User: The target is a DUF86 domain-containing protein from Campylobacterota, or possibly one domain of it: MYDKEIVIDLLHHMIDATEKILHRNRDICSIDDYLQDDNSLMLLDSICMQLIAIGEAVKKIDKETDKKLFKNYTTIPWREVAGMRDILSHHYFDLNAEVVYEVTTEHILNLQTVLKEILNDYP

The starting binder is a nanobody: QVQLAESGGGLVQPGGSLRLSCSASGGIGGISRMGWYRQAPGKQRELVASIRFRRGGTTNYADSVKGRFTISRDNVEKRVYLEMNNLKPEDTAVYYCNAIRGYGLYWGQGTQVTVSS

Predicted structure:
């Protein structure tokens, strides 16, 4: 048994985070774009923070739902999403840039789509 | 899930060459990037080279190895190679292969490269 309002709020928070990521990443064309200067590194860090927040929200929802909500949406690797904090590091800008570039350019839009589907399907 | 195996490390004299190989197994179909990082004693792990498995196979190199090292790939087998030429003592490190698949990051066990006269 879980509190539906908490889960709904977390899903909206995650969708908001994906919008921020998409907007912040809008002018990124290569991994090197994250690494050009202090402003670019700050941009990279800000996107990392949103990915970490998404991962923490996945953990919270799994806890609230006894892992029963996300099991029905298998196109997203929820365990890997939940692990973003463990992967991203403040001391390894090159590695963070490589991971962030892959996630933001290839996967974040699909995550957002699935999150919206979960909200629409939520009884 | 993704498992990475490096080979080709060893002891070489300055100015020499080595070729590293890394192969991926276990759920390799979604690997989008593979690459090489290295860690010298007392230093942080740093990028050496990486290559995309999408589109034209875009490469990225650390400034310190440009012109000396070449990364290449086998896109079908999800395997990468690092040709290291004109090796210098400062290239001495453990070299780690890595792979990115989706939201996941996977590492090999590392292979030692020692450049010493």
């Amino acid at each position: 048994m879980y509190d539906k309002e908490i889960v709904i709020d977390l899903l909206h928070h995650m969708i908001d985070a994906t919008e921020k990521i998409l907007h912040r990443n809008r002018d990124i064309c290569s991994i090197d774009d994250y690494l050009q200067d202090d402003n670019s590194l700050m941009l990279l860090d800000s996107i990392c923070m949103q990915l970490i927040a998404i991962g923490e929200a996945v953990k919270k929802i799994d806890k609230e739902t006894d892992k029963k909500l996300f099991k029905n949406y298998t196109t997203i690797p929820w365990r890997e999403v939940a692990g973003m904090r463990d992967i991203l590091s403040h001391h390894y800008f090159d590695l963070n840039a490589e991971v962030v570039y892959e996630v933001t350019t290839e996967h974040i839009l699909n995550l957002q789509t699935v999150l919206k589907e979960i909200l629409n399907d939520y009884p | 899930q993704v498992q990475l195996a490096e080979s080709g490390g060893g002891l070489v004299q300055p100015g020499g060459s080595l070729r590293l190989s890394c192969s991926a197994s276990g759920g390799i179909g979604g690997i989008s990037r593979m690459g090489w990082y290295r860690q010298a004693p007392g230093k942080q792990r740093e990028l050496v080279a990486s290559i995309r498995f999408r589109r034209g196979g875009t490469t990225n190199y650390a400034d310190s190895v440009k012109g000396r090292f070449t990364i290449s790939r086998d896109n079908v087998e999800k395997r990468v190679y690092l040709e290291m030429n004109n090796l210098k003592p400062e290239d001495t490190a453990v070299y780690y292969c890595n792979a990115i698949r989706g939201y996941g990051l996977y590492w090999g066990q590392g292979t030692q490269v020692t450049v010493s006269s």

Where does it sit?

Reply: On a mostly helical surface, where the target's acidic E80, E98, E102 and E106 lie among nonpolar residues such as V81, I87, L95 and V103. Numbering runs sequentially along each chain, with no antibody scheme. All structures and outcomes here are computed rather than measured.

User: Is Y106F, in the binder's CDR3, likely to hurt the interaction?

Reply: No, it is predicted to help, and it is carried forward. Tyrosine hydrogen-bonds to the target's E80, whereas phenylalanine only grazes it. The hydrogen bond seems dispensable, though the contacts don't explain the gain.

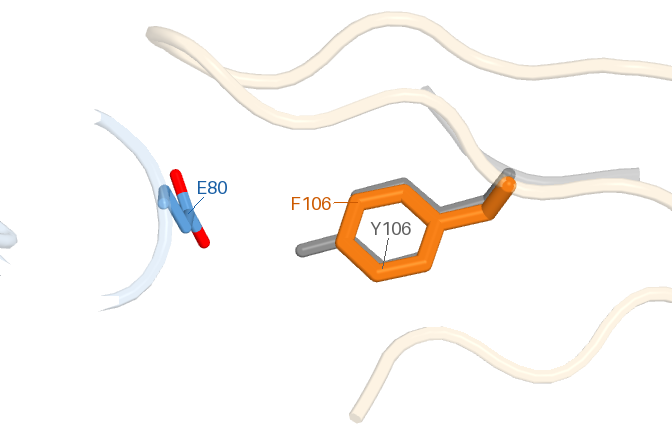
Y106F beside the target's E80, with the old side chain gray, the new one orange and target residues blue. Only one of the repeated predictions is pictured each time, with dashes for its possible hydrogen bonds; the text follows the consensus of the predictions, so the two can differ.

User: True or false: Y103F, also in CDR3, strengthens binding.

Reply: False; predicted binding weakens. Both rings lie against the target's P77, E80, V81, M84, V103 and H107. Phenylalanine also reaches L111 but lacks the hydroxyl that bonds to the H107 backbone, which may account for the loss.

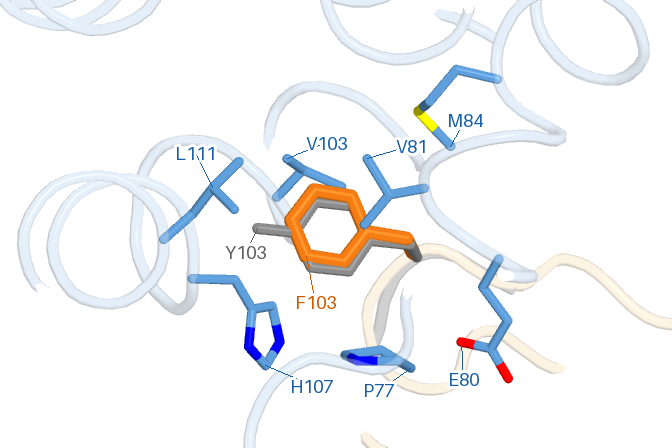
Y103F among the target's P77, E80, V81, M84, V103, H107 and L111.

User: Does R55H, in CDR2, gain or lose affinity against the best design so far?

Reply: It loses predicted affinity. A salt bridge to the target's E106 becomes a hydrogen bond, and mostly neutral histidine probably suits that acid less well. The binder's framework residues Y37 and L47 also lose their contacts with the target's L95 backbone and D94, respectively.

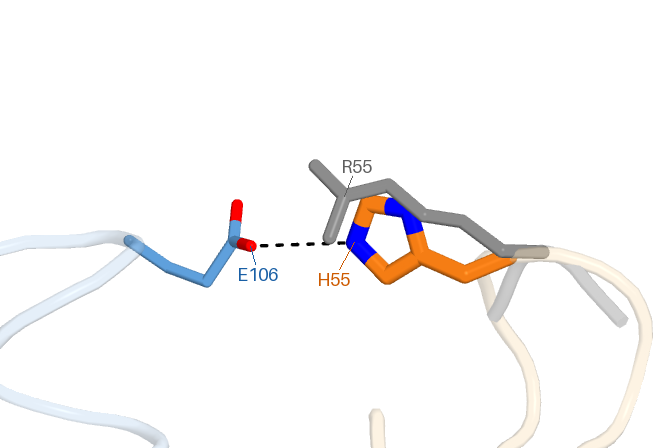
R55H beside the target's E106.

User: Would I100L, in CDR3, harm the interaction?

Reply: Yes, the predicted loss is large. Isoleucine rests against the target's E98, V99 and E102, while leucine keeps only E102, and the binder's Y37 again loses its bond to L95. The two side chains are the same size, so isoleucine's branching near the backbone probably provides the fit.

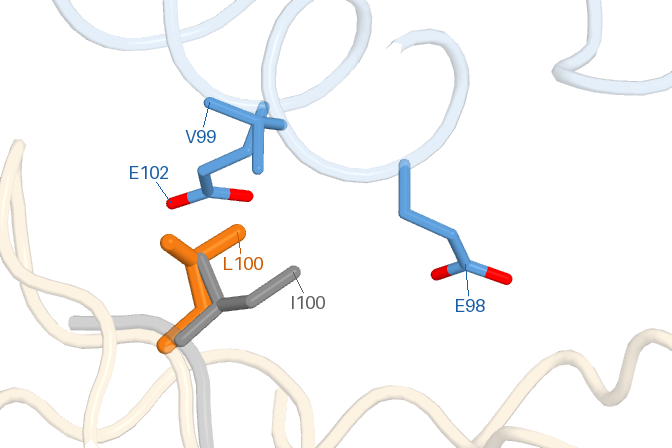
I100L with the target's E98, V99 and E102.

User: True or false: F106L, in CDR3, tightens binding.

Reply: False; binding is modelled as weaker. Phenylalanine's light touch on the target's E80 disappears, as do the binder's Y37 and L47 contacts with L95 and D94. The ring may help position the loop.

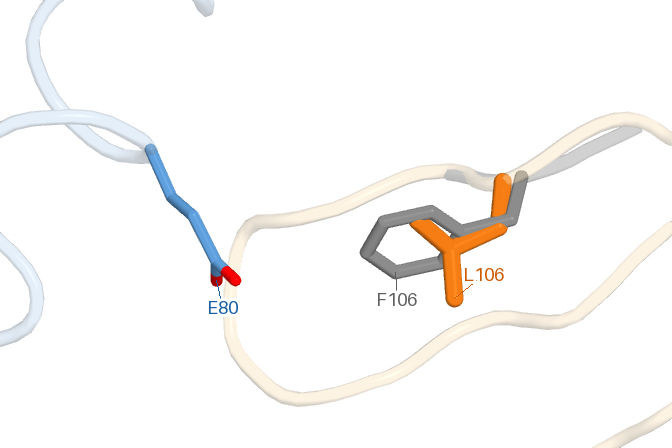
F106L near the target's E80.

User: Does combining S32D in CDR1 with Y103Q, G104N and F106Y in CDR3 raise or lower affinity?

Reply: It lowers predicted affinity sharply, and the binder cannot be placed reliably. Previously, S32 hydrogen-bonded to the target's E102, Y103 filled its pocket, and G104's backbone bonded to E80, which F106 grazed. Aspartate near E102 could be repelled, but no single substitution can be blamed.

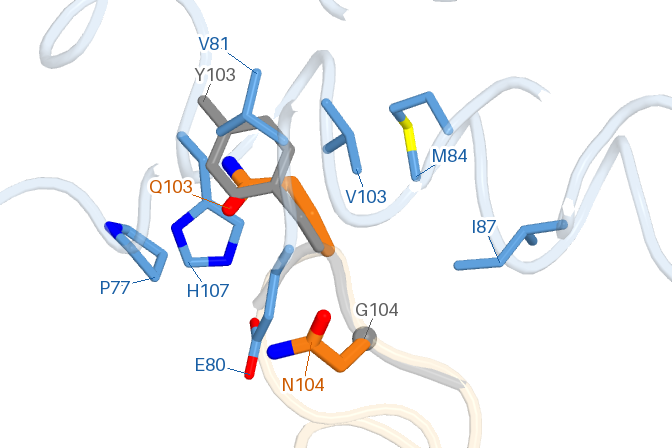
Y103Q and G104N laid onto the earlier design's pose, near the target's P77, E80, V81, M84 and I87.

User: Is Y103E alone likely to hurt?

Reply: Yes, severely, with no dependable pose predicted. Glutamate replaces the ring that lay against the target's V81, M84 and V103, presumably bringing a negative charge into a largely nonpolar pocket beside acidic E80.

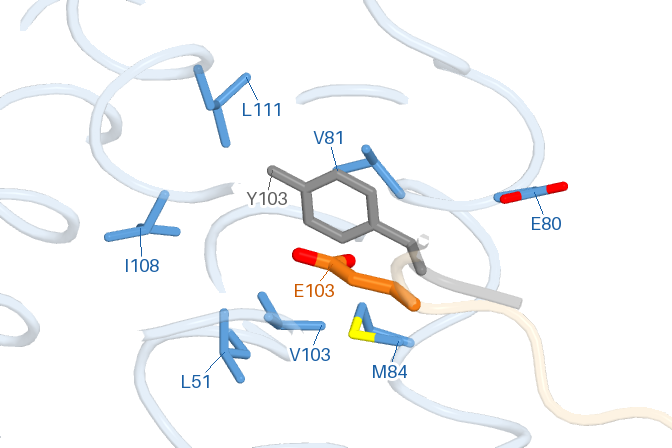
Y103E laid onto the earlier design's pose, among the target's E80, V81, M84, V103 and L111.

User: True or false: the opposite charge, Y103K, improves binding.

Reply: False; predicted binding is far weaker, and the placement is again uncertain. Lysine could in principle pair with the target's E80, but it probably cannot replace the ring's broad contact with the pocket.

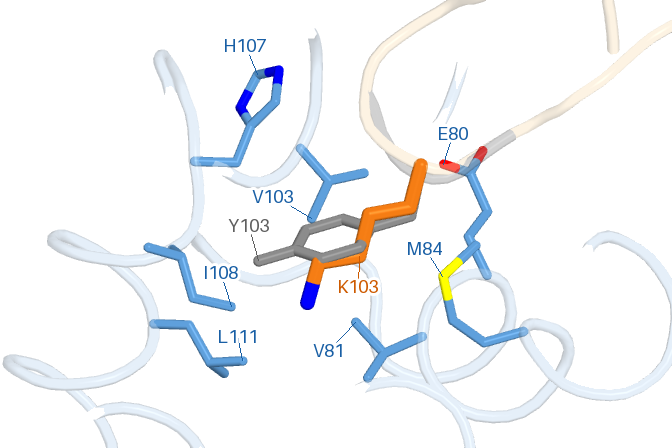
Y103K laid onto the earlier design's pose, among the target's E80, V81, M84, V103 and H107.

User: Does G104L, in CDR3, gain or lose affinity?

Reply: It loses heavily in the prediction, which finds no convincing binding mode. Glycine bonds to the target's E80 through its backbone. Leucine may crowd that close approach or disfavor a turn that glycine makes easily.

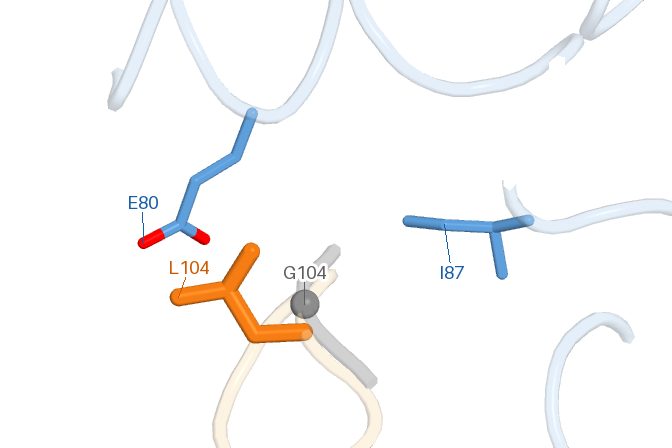
G104L near the target's E80 and I87.

User: Would Y103L damage the interaction?

Reply: Yes, the computed loss is large, with no trustworthy pose. Leucine is nonpolar like the target's V81, M84 and V103, but smaller than tyrosine and not flat. Since phenylalanine keeps those contacts, the pocket seems to need an aromatic ring.

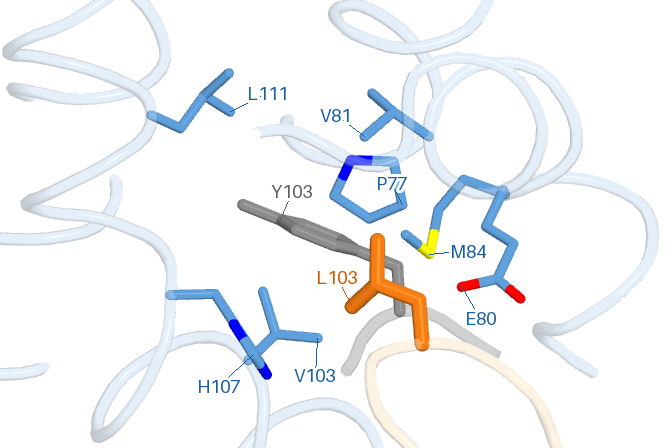
Y103L among the target's P77, E80, V81, M84, V103, H107 and L111.

User: True or false: R54K, in CDR2, strengthens binding.

Reply: True; predicted binding improves, and R54K joins Y106F in the best design so far. Arginine forms salt bridges with the target's E102 and E106, while lysine only brushes E106. The positive charge remains, but the contacts don't explain the improvement.

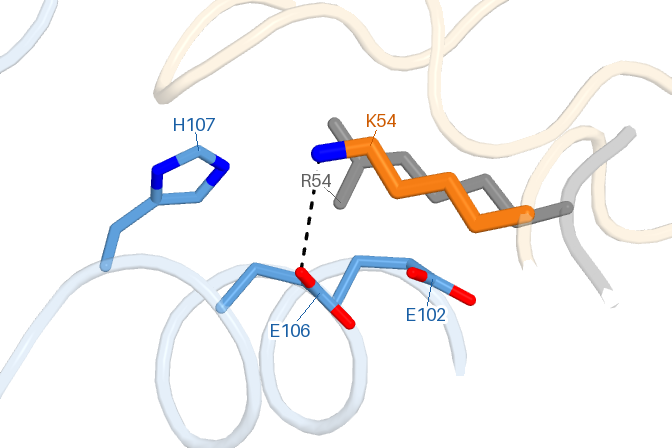
R54K near the target's E102, E106 and H107.

User: What happens to affinity with G29S and R33Y in CDR1, F53L in CDR2 and Y103F in CDR3 together?

Reply: It is predicted to rise, and all four are carried forward. Binder positions 29 and 53 make no lasting target contact before or after. R33 touched the target's I31 and E98 and formed a salt bridge with E102, whereas Y33 lies against L95 and E98. F103 gains L111 but loses M84 and the hydrogen bonds to E80 and H107.

Elsewhere, the binder's R52 gains contact with I31 and a salt bridge to D32, S32 trades its hydrogen bond to E102 for simple contact, and Y37 loses its bonds to L95 and E98. No one substitution can take the credit, and Y103F alone was unfavorable earlier.

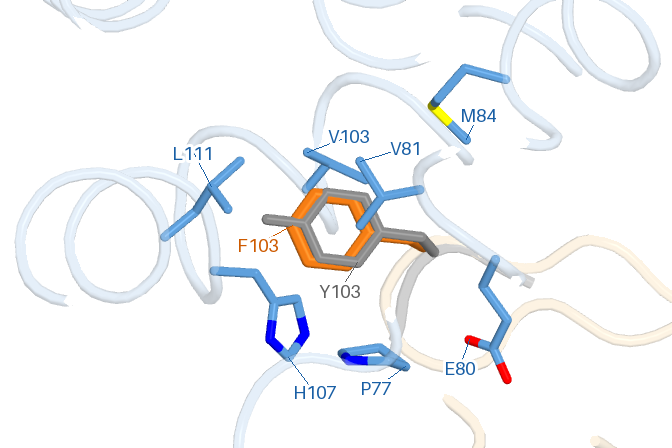
Y103F among the target's P77, E80, V81, M84, V103, H107 and L111.

User: Are Y33F in CDR1, R52W in CDR2, and F103I and G104L in CDR3 likely to hurt together?

Reply: Yes, the predicted drop is steep, leaving no reliable pose. The replaced residues touched the target's L95 and E98 (Y33), paired with D32 and E98 (R52), filled the pocket (F103) and bonded to E80 (G104). G104L and loss of the ring at 103 were each damaging earlier, so both are plausible causes.

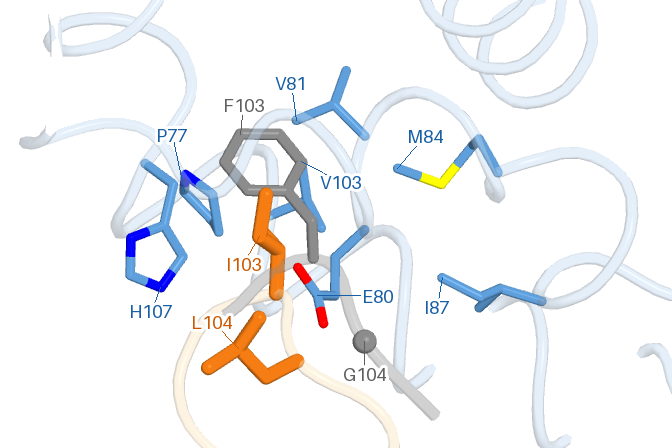
F103I and G104L near the target's P77, E80, V81, M84, I87 and V103.

User: True or false: L105Y, in CDR3, makes binding stronger.

Reply: False; it is expected to be much weaker. Tyrosine still touches the target's I87 and L95, as leucine does, but the binder's S32 and I100 lose E102, and R52 loses its salt bridge to D32. The larger ring may push the binder out of position.

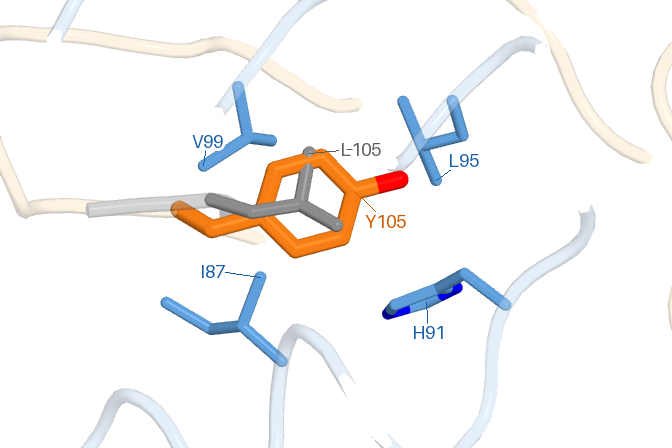
L105Y among the target's I87, H91, L95 and V99.

User: Does S32F, in CDR1, gain or lose affinity against the best design so far?

Reply: It loses affinity in the prediction. Serine touches only the target's E102, and phenylalanine adds I31 and E98. However, the binder's R52 and R101 lose their salt bridges to D32 and E80, respectively, so the extra bulk may disturb more useful contacts.

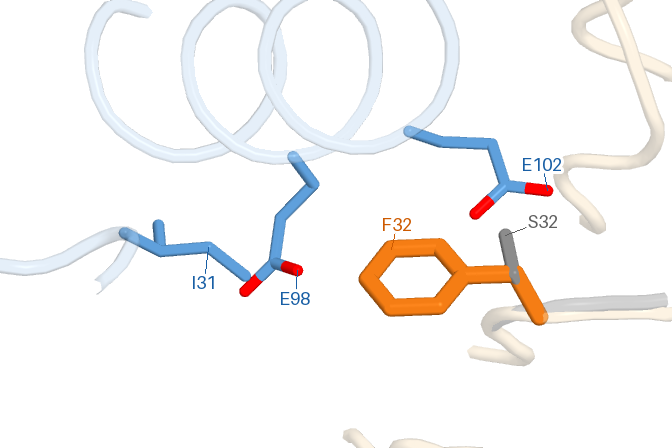
S32F with the target's I31, E98 and E102.

User: Would R52F and K54N in CDR2, with R101K and F106R in CDR3, harm the interaction?

Reply: Yes, predicted binding falls greatly, and the pose is unresolved. R52 paired with the target's D32 and E98, K54 by now with E102, and R101 with E80, against which F106 also rested. Removing two positive charges from CDR2 probably suits this acidic surface poorly, though the four effects can't be separated.

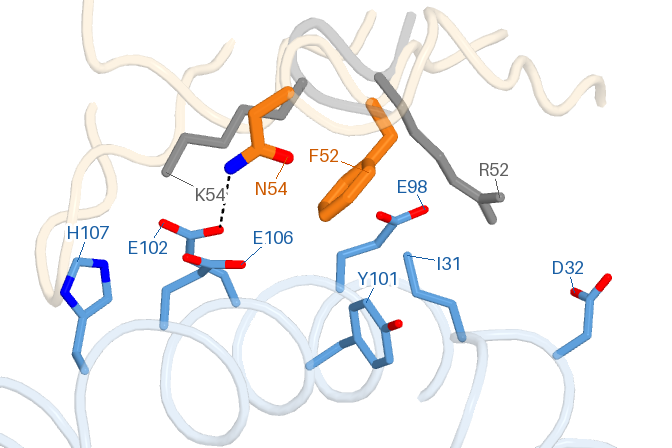
R52F and K54N near the target's I31, D32, E98, Y101, E102 and E106.

User: True or false: S32N in CDR1, with I100Y, G102V and F103L in CDR3, improves binding.

Reply: False; modelled binding is far weaker, with no credible placement. S32 and I100 both touched the target's E102, G102 skimmed E102, V103 and H107, and F103 occupied the pocket. Added bulk at 100 and 102 or the missing ring could each contribute.

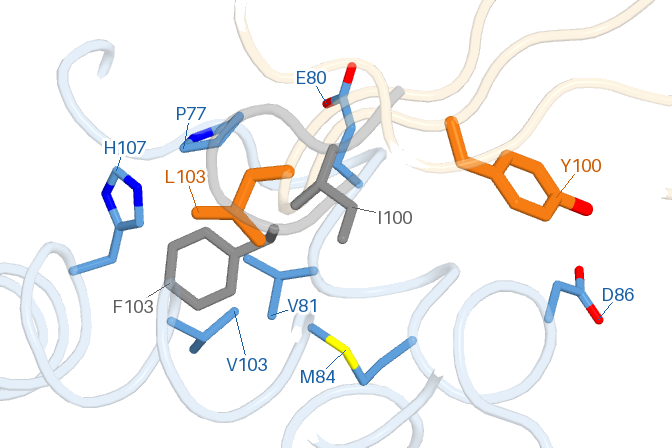
F103L and I100Y near the target's P77, E80, V81, M84, V103 and H107.

User: Which design is best overall?

Reply: The one carrying G29S, R33Y, F53L, R54K, Y103F and Y106F. It is predicted to bind far better than the start, with a confidently modelled interface. Its sequence is: QVQLAESGGGLVQPGGSLRLSCSASGGISGISYMGWYRQAPGKQRELVASIRLKRGGTTNYADSVKGRFTISRDNVEKRVYLEMNNLKPEDTAVYYCNAIRGFGLFWGQGTQVTVSS

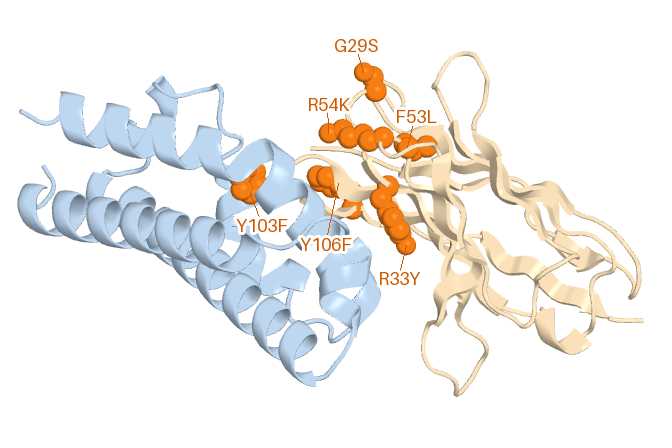
The final complex, with the target pale blue, the binder pale orange and side chains that differ from the start as orange spheres.

User: What does this target want from a binder?

Reply: The predictions favor a closely fitting CDR3. Binder position 103 needs an aromatic ring against the target's P77, V81, V103 and H107: tyrosine does better in the direct comparison, though the best design has phenylalanine. They also favor isoleucine at 100 against E98, V99 and E102, glycine at 104 beside E80, leucine at 105 against I87 and L95, and phenylalanine at 106.

Around that core, the favored design meets the target's acids with positive side chains: R52 with D32 and E98, K54 and R55 with E102, and R101 with E80. Its Y33 and framework W107 both cover L95.

The predictions argue against charged or aliphatic residues at 103, leucine at 100 or 106, histidine at 55, and added bulk at 32, 104 or 105, even when a larger side chain touches more of the target.